User: Which surface of the target does this minibinder cover? The target is the 3-ketoacyl-[acyl-carrier-protein] reductase beta subunit from Eutheria, possibly just one domain of it, and the binder has 76 residues.

Target: MDRVCAVFGGSRGIGRAVARLMAQRGYRLAIVARNLQGARAAAGDLGGDHLALSCDVAKEHDVQNTFEEIEKNLGRVNFLVNAAGINRDNLLVRTNAEDMLSQLHTNLLGSMLTCRAAVKTMIKQQAGSIVNVGSVAGVKGSSGQSVYSASKGGLVAFSRSLAKEVARKKIRVNVVAPVK

Starting binder: MLEFENFDSEDMVFLSPDVFKELPEEVRKELIKNKGKKVKGKFKEKPLILELLEKIEDKGIAIYVINIRPFSEEDE

Predicted structure:
Amino acid sequence: MDRVCAVFGGSRGIGRAVARLMAQRGYRLAIVARNLQGARAAAGDLGGDHLALSCDVAKEHDVQNTFEEIEKNLGRVNFLVNAAGINRDNLLVRTNAEDMLSQLHTNLLGSMLTCRAAVKTMIKQQAGSIVNVGSVAGVKGSSGQSVYSASKGGLVAFSRSLAKEVARKKIRVNVVAPVK
Amino acid sequence: MLEFENFDSEDMVFLSPDVFKELPEEVRKELIKNKGKKVKGKFKEKPLILELLEKIEDKGIAIYVINIRPFSEEDE
Repeated sequence: MDRVCAVFGGSRGIGRAVARLMAQRGYRLAIVARNLQGARAAAGDLGGDHLALSCDVAKEHDVQNTFEEIEKNLGRVNFLVNAAGINRDNLLVRTNAEDMLSQLHTNLLGSMLTCRAAVKTMIKQQAGSIVNVGSVAGVKGSSGQSVYSASKGGLVAFSRSLAKEVARKKIRVNVVAPVK
Repeated sequence: MLEFENFDSEDMVFLSPDVFKELPEEVRKELIKNKGKKVKGKFKEKPLILELLEKIEDKGIAIYVINIRPFSEEDE
């Protein structure tokens, strides 16, 4: 079985740190980020033959193309890490709808789209692991982050439902929602 | 809260500090002291082998990455 790990949001922060750990554990990485240069830098720093891709996770076509490229170059994904996210901090009364939608689309819909693509191939393999990176804001809330918190709270509920749905297919779905 | 229902096979889990603290204190201390080494534990009376692979920190957020598998006779 191929050891292929796709890390969305893998060019910096927690995603980059996870990518480094997975490479040390023998995984071939697809480092996926909105910025291709950042993804290439992070993949290069791992010191092996790892793939760098750009993807806007809020766009269904980008996600589909990304998984096709991963499969073509590395093989079927058996570990998915969703660490992509944005925040547009503001008081609710000052938050325009565009910023509401961008956070929901990137942080929540994006993770749903990547999970859907990964599950399709993991079902064929009867194996796989998905880790969705949440936030303390999605568990406890934080002033000025109501929409961000909603997107991360939704990710928890989504992850728990998906975990139950795919458990008998030997696919594990976990969400991390750290408390400060 | 810990959400491992059954570990019939090896899995890599990511735990927040809050969930990590739900492990027994002696197991937590042993995992930290022996990072990268196998540690005995149990969950719902099922013996497990745990290994702290890494503590990932970023902007005040920490994640504990732990490998967990069933304890077997070969683990004596």

Reply: It covers a largely hydrophobic patch, formed by the target's helical residues I14, A17, V18, L21 and M22, strand residues F79, V131 and V176, and loop residue P178. Target R25 and R172 add positive charge. The binder meets this surface mainly with its first, third and fourth strands. All structures and binding outcomes here are predictions from modeled complexes, not measurements.

User: Taking the start as the running best, what does the binder mutant M12W/E51Y do?

Reply: M12, on the first strand, rests against target M22 and F79, while E51, on the third, grazes target R25. Computed binding goes down sharply. No reliable pose emerges, so the cause is uncertain, but tryptophan may be too bulky for the methionine's space.

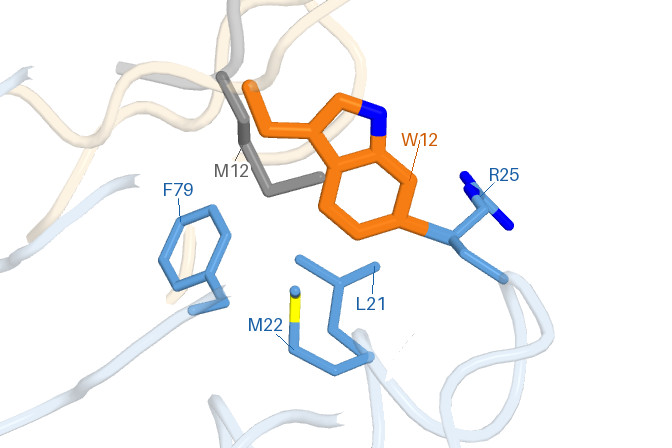
Binder mutation M12W is shown near target L21, M22, R25 and F79, with the old side chain gray, the new one orange and target residues blue. Only one of the repeated predictions is pictured each time, with dashes for its possible hydrogen bonds; only those that persist from model to model count as bonds in the text.

User: What about A62D/V65W, on the fourth strand?

Reply: A62 lightly brushes target P178, and V65 sits against target L21. Predicted affinity falls steeply, and the binder has no convincing placement. Crowding from the large ring or a charge near nonpolar surface could be responsible.

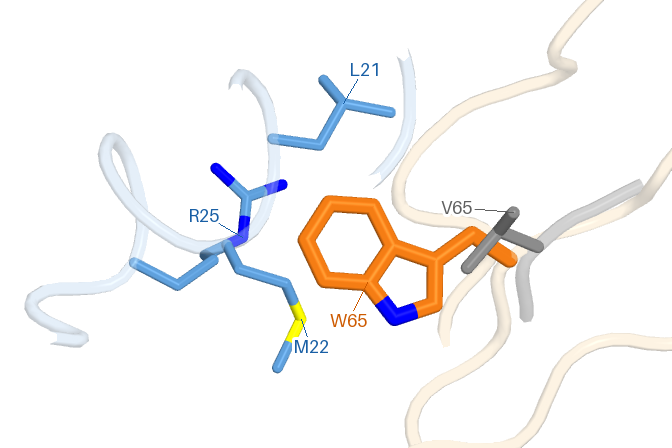
Binder V65W is shown beside target L21, M22 and R25.

User: How does L15R/E51D fare?

Reply: L15, on the first strand, has only marginal contact with target V176, as E51 does with target R25. The pair is predicted to be strongly deleterious. With no dependable pose, the contacts offer little explanation, though arginine may be poorly accommodated where leucine sits.

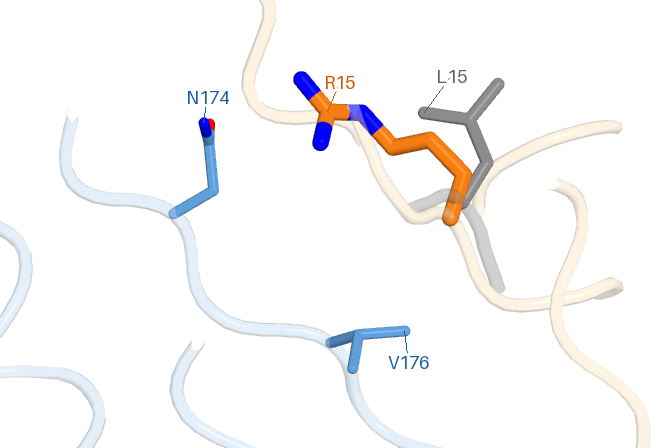
Binder L15R appears with target N174 and V176.

User: And M12I/V13Y?

Reply: M12 lies against target M22 and F79, and its strand neighbor V13 makes no lasting target contact. Predicted binding is improved, and this mutant becomes the running best. I12 packs against target M22 and R25 and forms a backbone hydrogen bond to target R172. Y13 leans on that arginine, binder E5 gains a salt bridge to it, and binder F14 reaches target M22. Fuller engagement of R172 plausibly helps, although neither mutation can be credited alone.

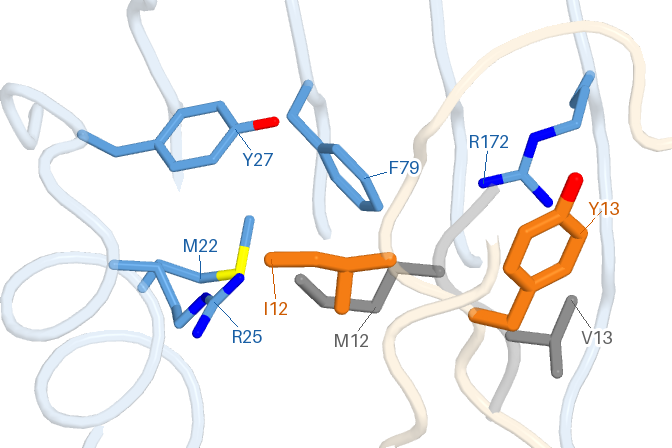
Binder M12I/V13Y is drawn with target M22, R25, Y27, F79 and R172.

User: What happens with F14Y/I61W?

Reply: F14, on the first strand, nestles among target V18, M22, F79 and V131. I61, on the fourth, contacts target I14 and P178. Computed binding goes far down, leaving no trustworthy pose. Burying a tyrosine hydroxyl in that oily pocket may be costly, but the tryptophan could also contribute.

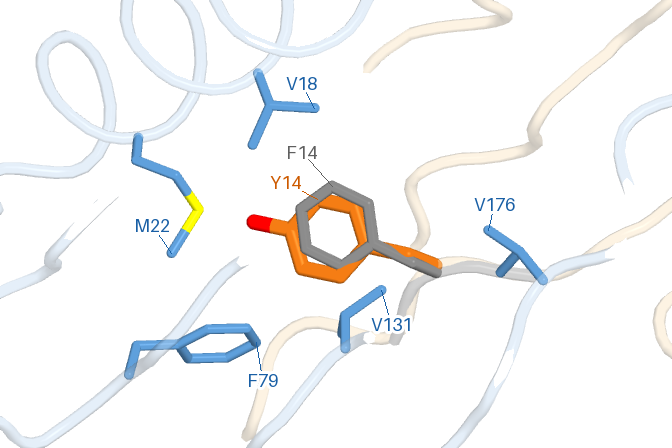
Binder F14Y, laid onto the earlier design's pose, is shown among target V18, M22, F79, V131 and V176.

User: What of L53V/E54D, on the third strand?

Reply: L53 touches target L21 and R25, and E54 also touches L21. Predicted binding is essentially unchanged, so the running best stays. V53 keeps the R25 contact and D54 the L21 contact, though binder E5 stops packing against target R172. Shorter side chains seem adequate here.

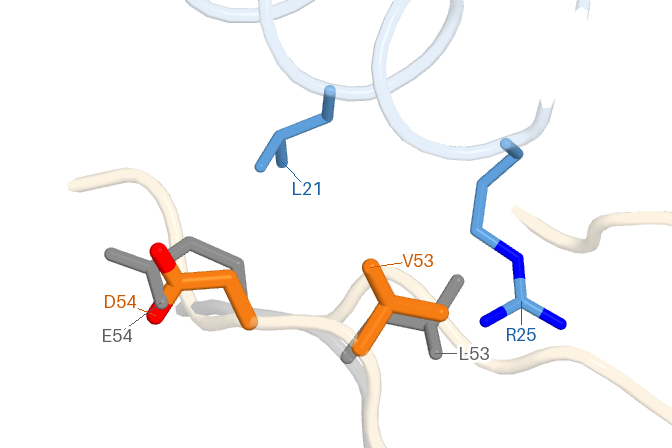
Binder L53V/E54D is shown next to target L21 and R25.

User: How about Y13T/I61A?

Reply: Y13 lies against target R172, and I61 against target I14 and P178. Predicted affinity falls. T13 only skims target R172 and N174, while A61 meets target P178 and V179. Binder E5 loses its salt bridge to R172, although binder D8 gains one to target K170. A looser hold on R172 is a reasonable explanation, but the mutations are not separated.

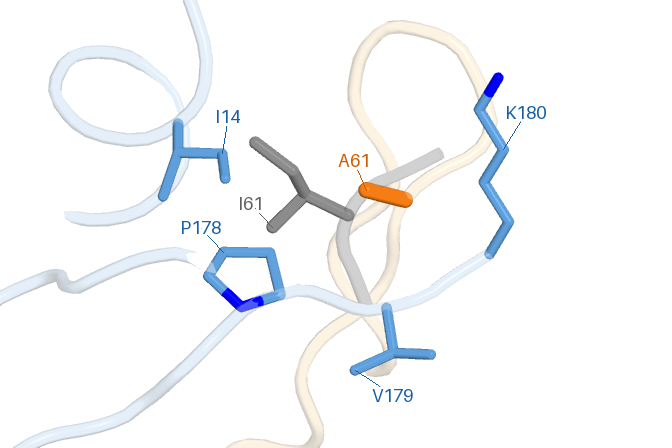
Binder I61A is drawn with target I14, P178, V179 and K180.

User: What does A62R/N67D do?

Reply: Both fourth-strand residues make glancing contacts, A62 with target P178 and V179, and N67 with target R25. The mutant is predicted to be neutral and is not kept. D67 forms a salt bridge with R25, while R62 finds no stable partner on the target. The new charge pair may add little, or the two mutations may cancel.

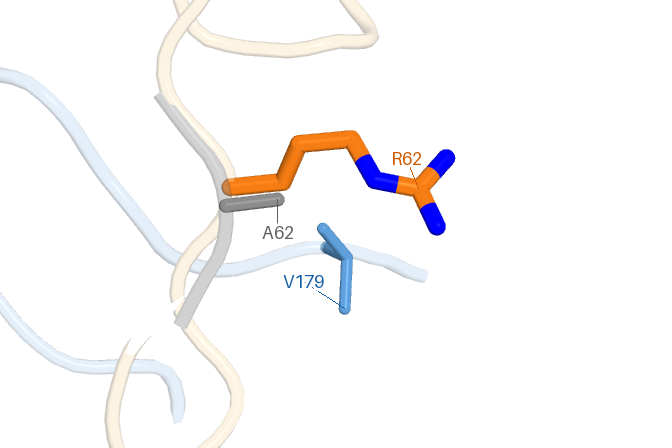
Binder A62R appears near target V179.

User: And D18N/V65A?

Reply: D18, in the first helix, has no consistent target contact, and V65 presses on target L21. Computed binding goes up, so both mutations join the running best. N18 just reaches target V179, and A65 only brushes L21. Binder F14 now packs against L21, while binder I61 leaves target I14. The smaller alanine may let the phenylalanine settle in, though removing the charge at position 18 could matter too.

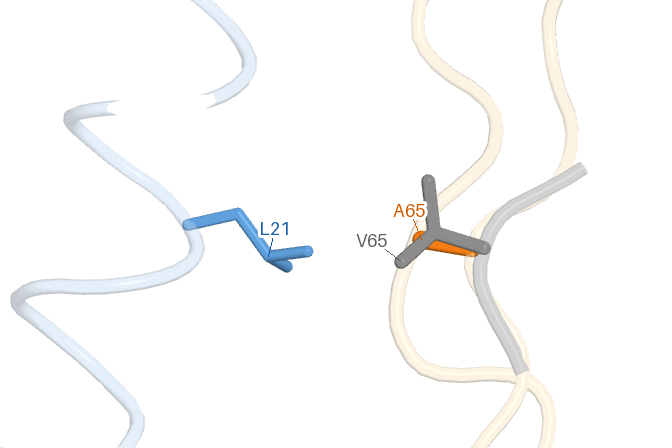
Binder V65A is shown with target L21.

User: What is the effect of S9D/S16I?

Reply: Both serines are in loops. S9 has no regular target partner, whereas S16 hydrogen-bonds to the backbone of target A177. Predicted binding is greatly reduced. D9 grazes target K170, and I16 packs against target V176 and A177, but its side chain cannot make a hydrogen bond. The added packing probably fails to replace that bond, although D9 may share the blame.

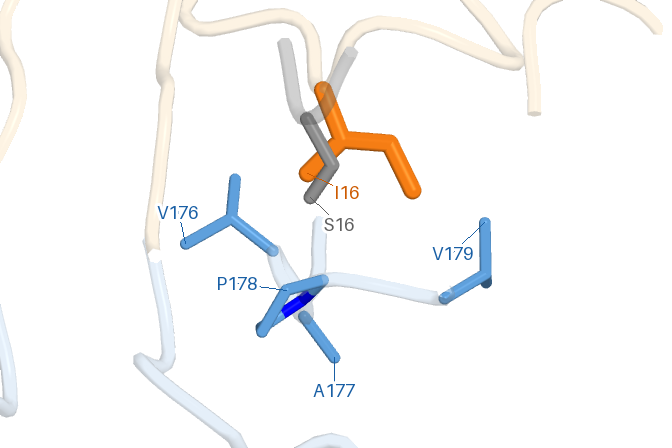
Binder S16I is drawn beside target V176, A177, P178 and V179.

User: How does E5K/D11Q turn out?

Reply: In the running best, loop residue E5 hydrogen-bonds to target N174. D11, on the first strand, hydrogen-bonds to target S129 and forms a salt bridge with target R172. The pair is predicted to be deleterious. K5 hardly reaches R172, and Q11 rests against it without either polar link. Removing two acids and adding a lysine likely spoils the charge match with this arginine.

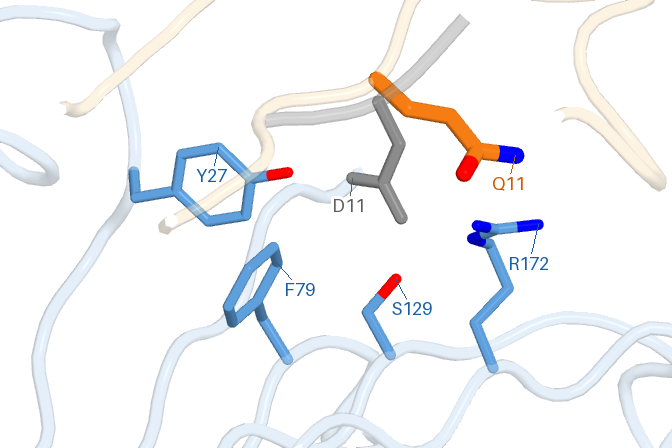
Binder D11Q is shown with target Y27, F79, S129 and R172.

User: What about E5K/I61S?

Reply: E5 again starts with its bond to target N174, and I61 sits on target P178. Predicted affinity holds about level, and the running best stands. K5 makes no persistent contact, while S61 meets target P178 and V179. This hints that D11Q drives the previous loss, unless the serine is offsetting a cost of E5K.

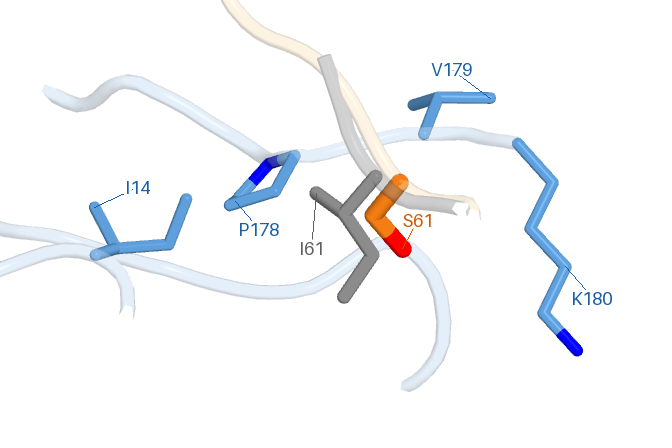
Binder I61S appears with target I14, P178, V179 and K180.

User: And the loop mutations D8E/G60W?

Reply: D8 has no steady partner on the target, and G60 lightly touches target V179 and K180. Computed binding goes down drastically, with no credible pose. Tryptophan may clash there, or the loop may need glycine's backbone freedom, though D8E is not ruled out.

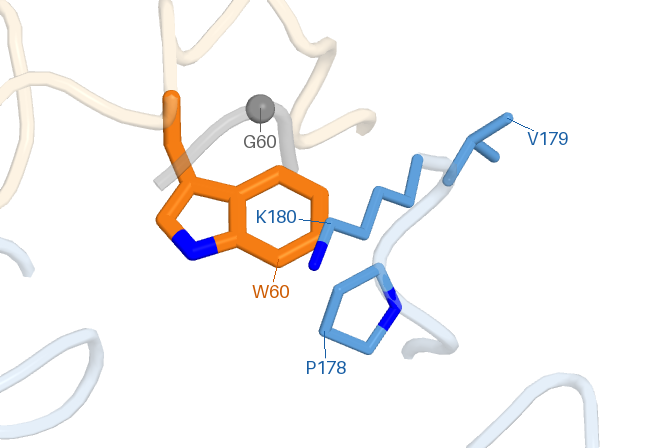
Binder G60W is drawn near target P178, V179 and K180.

User: What comes of F14E/I61V?

Reply: F14 is surrounded by target V18, L21, M22, F79 and V131, and I61 contacts target P178. Predicted affinity falls a long way, and the binder cannot be placed with confidence. Valine is a conservative swap at a position that accepts serine, so the likelier cause is a charge replacing the ring in a hydrophobic pocket.

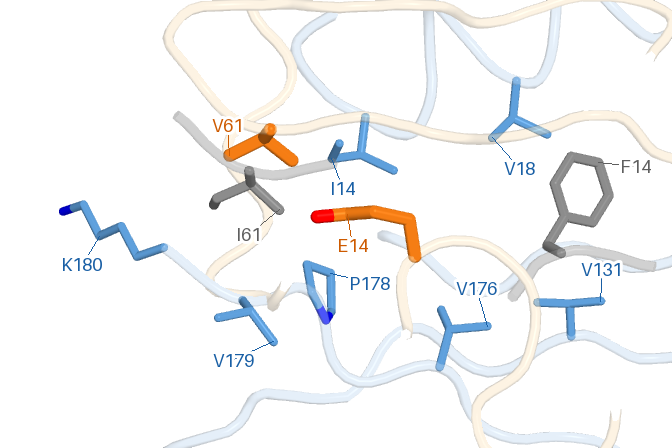
Binder F14E/I61V, laid onto the earlier design's pose, is shown with target I14, V18, V131, V176, P178, V179 and K180.

User: How does E5L/Y13V do?

Reply: E5 bonds to target N174, and Y13 leans on target R172. Predicted binding is reduced. Neither new residue keeps a target contact, although binder N6 gains a backbone hydrogen bond to R172. Together with the Y13T mutant, this suggests that a short side chain cannot stand in for the tyrosine.

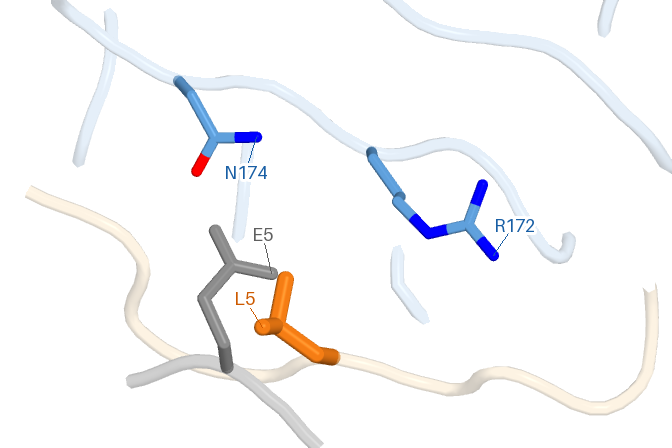
Binder E5L is shown beside target R172 and N174.

User: What does D8Q/I61Y give?

Reply: D8 lacks a stable target contact, and I61 rests on target P178. Computed binding stays about the same, and the mutant is not carried forward. Q8 remains unengaged, while Y61 spreads over target P178, V179 and K180. Binder I63 loses target I14, which may offset the added contact.

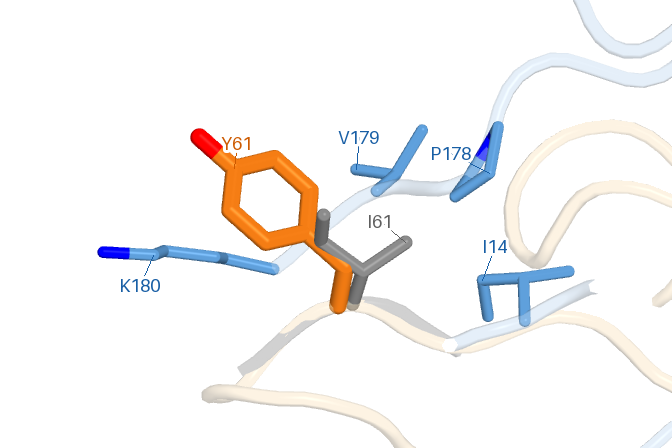
Binder I61Y is drawn with target I14, P178, V179 and K180.

User: And I61S/F71M?

Reply: I61 touches target P178, while loop residue F71 makes no sustained contact with the target. The mutant is predicted to be beneficial and becomes the running best. S61 meets target P178 and V179, M71 stays unengaged, binder F4 gains target K164, and binder I63 loses target I14. These contacts do not clearly explain the gain, and since I61S is neutral alongside E5K, the credit belongs to the pair.

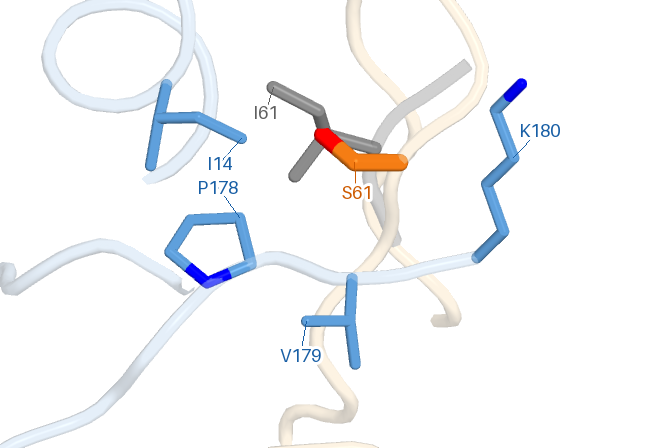
Binder I61S is shown near target I14, P178, V179 and K180.

User: Which design is best overall?

Reply: It is the one carrying M12I/V13Y/D18N/I61S/V65A/F71M, with a confidently modeled interface and predicted binding far above that of the start.

Final binder: MLEFENFDSEDIYFLSPNVFKELPEEVRKELIKNKGKKVKGKFKEKPLILELLEKIEDKGSAIYAINIRPMSEEDE

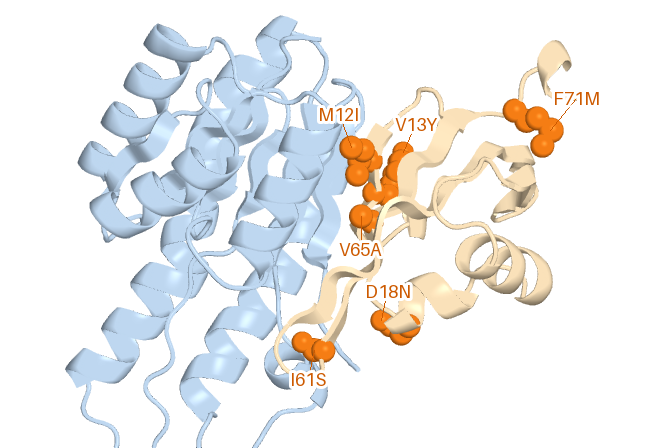
The whole final complex shows the target in pale blue and the binder in pale orange, with side chains that differ from the start as orange spheres.

User: So what does this target want from a binder?

Reply: The predictions favor a hydrophobic center with specific polar links around it, though paired mutations make each assignment an inference. Binder F14 fills the pocket of target V18, L21, M22, F79 and V131, supported by aliphatic binder residues I12, I56 and I63. Target R172 appears to prefer an acid at binder position 11 and tyrosine at 13, with E5 a less certain contributor. Serine at 16 supplies a hydrogen bond to the backbone of target A177. A small residue suits binder position 65, while 61 accepts side chains as different as serine and tyrosine.

The predictions argue against a hydroxyl or charge at binder position 14, tryptophan at 12, 60 or 65, arginine at 15, a short side chain at 13, and trading the polar bonds at 11 or 16 for packing alone.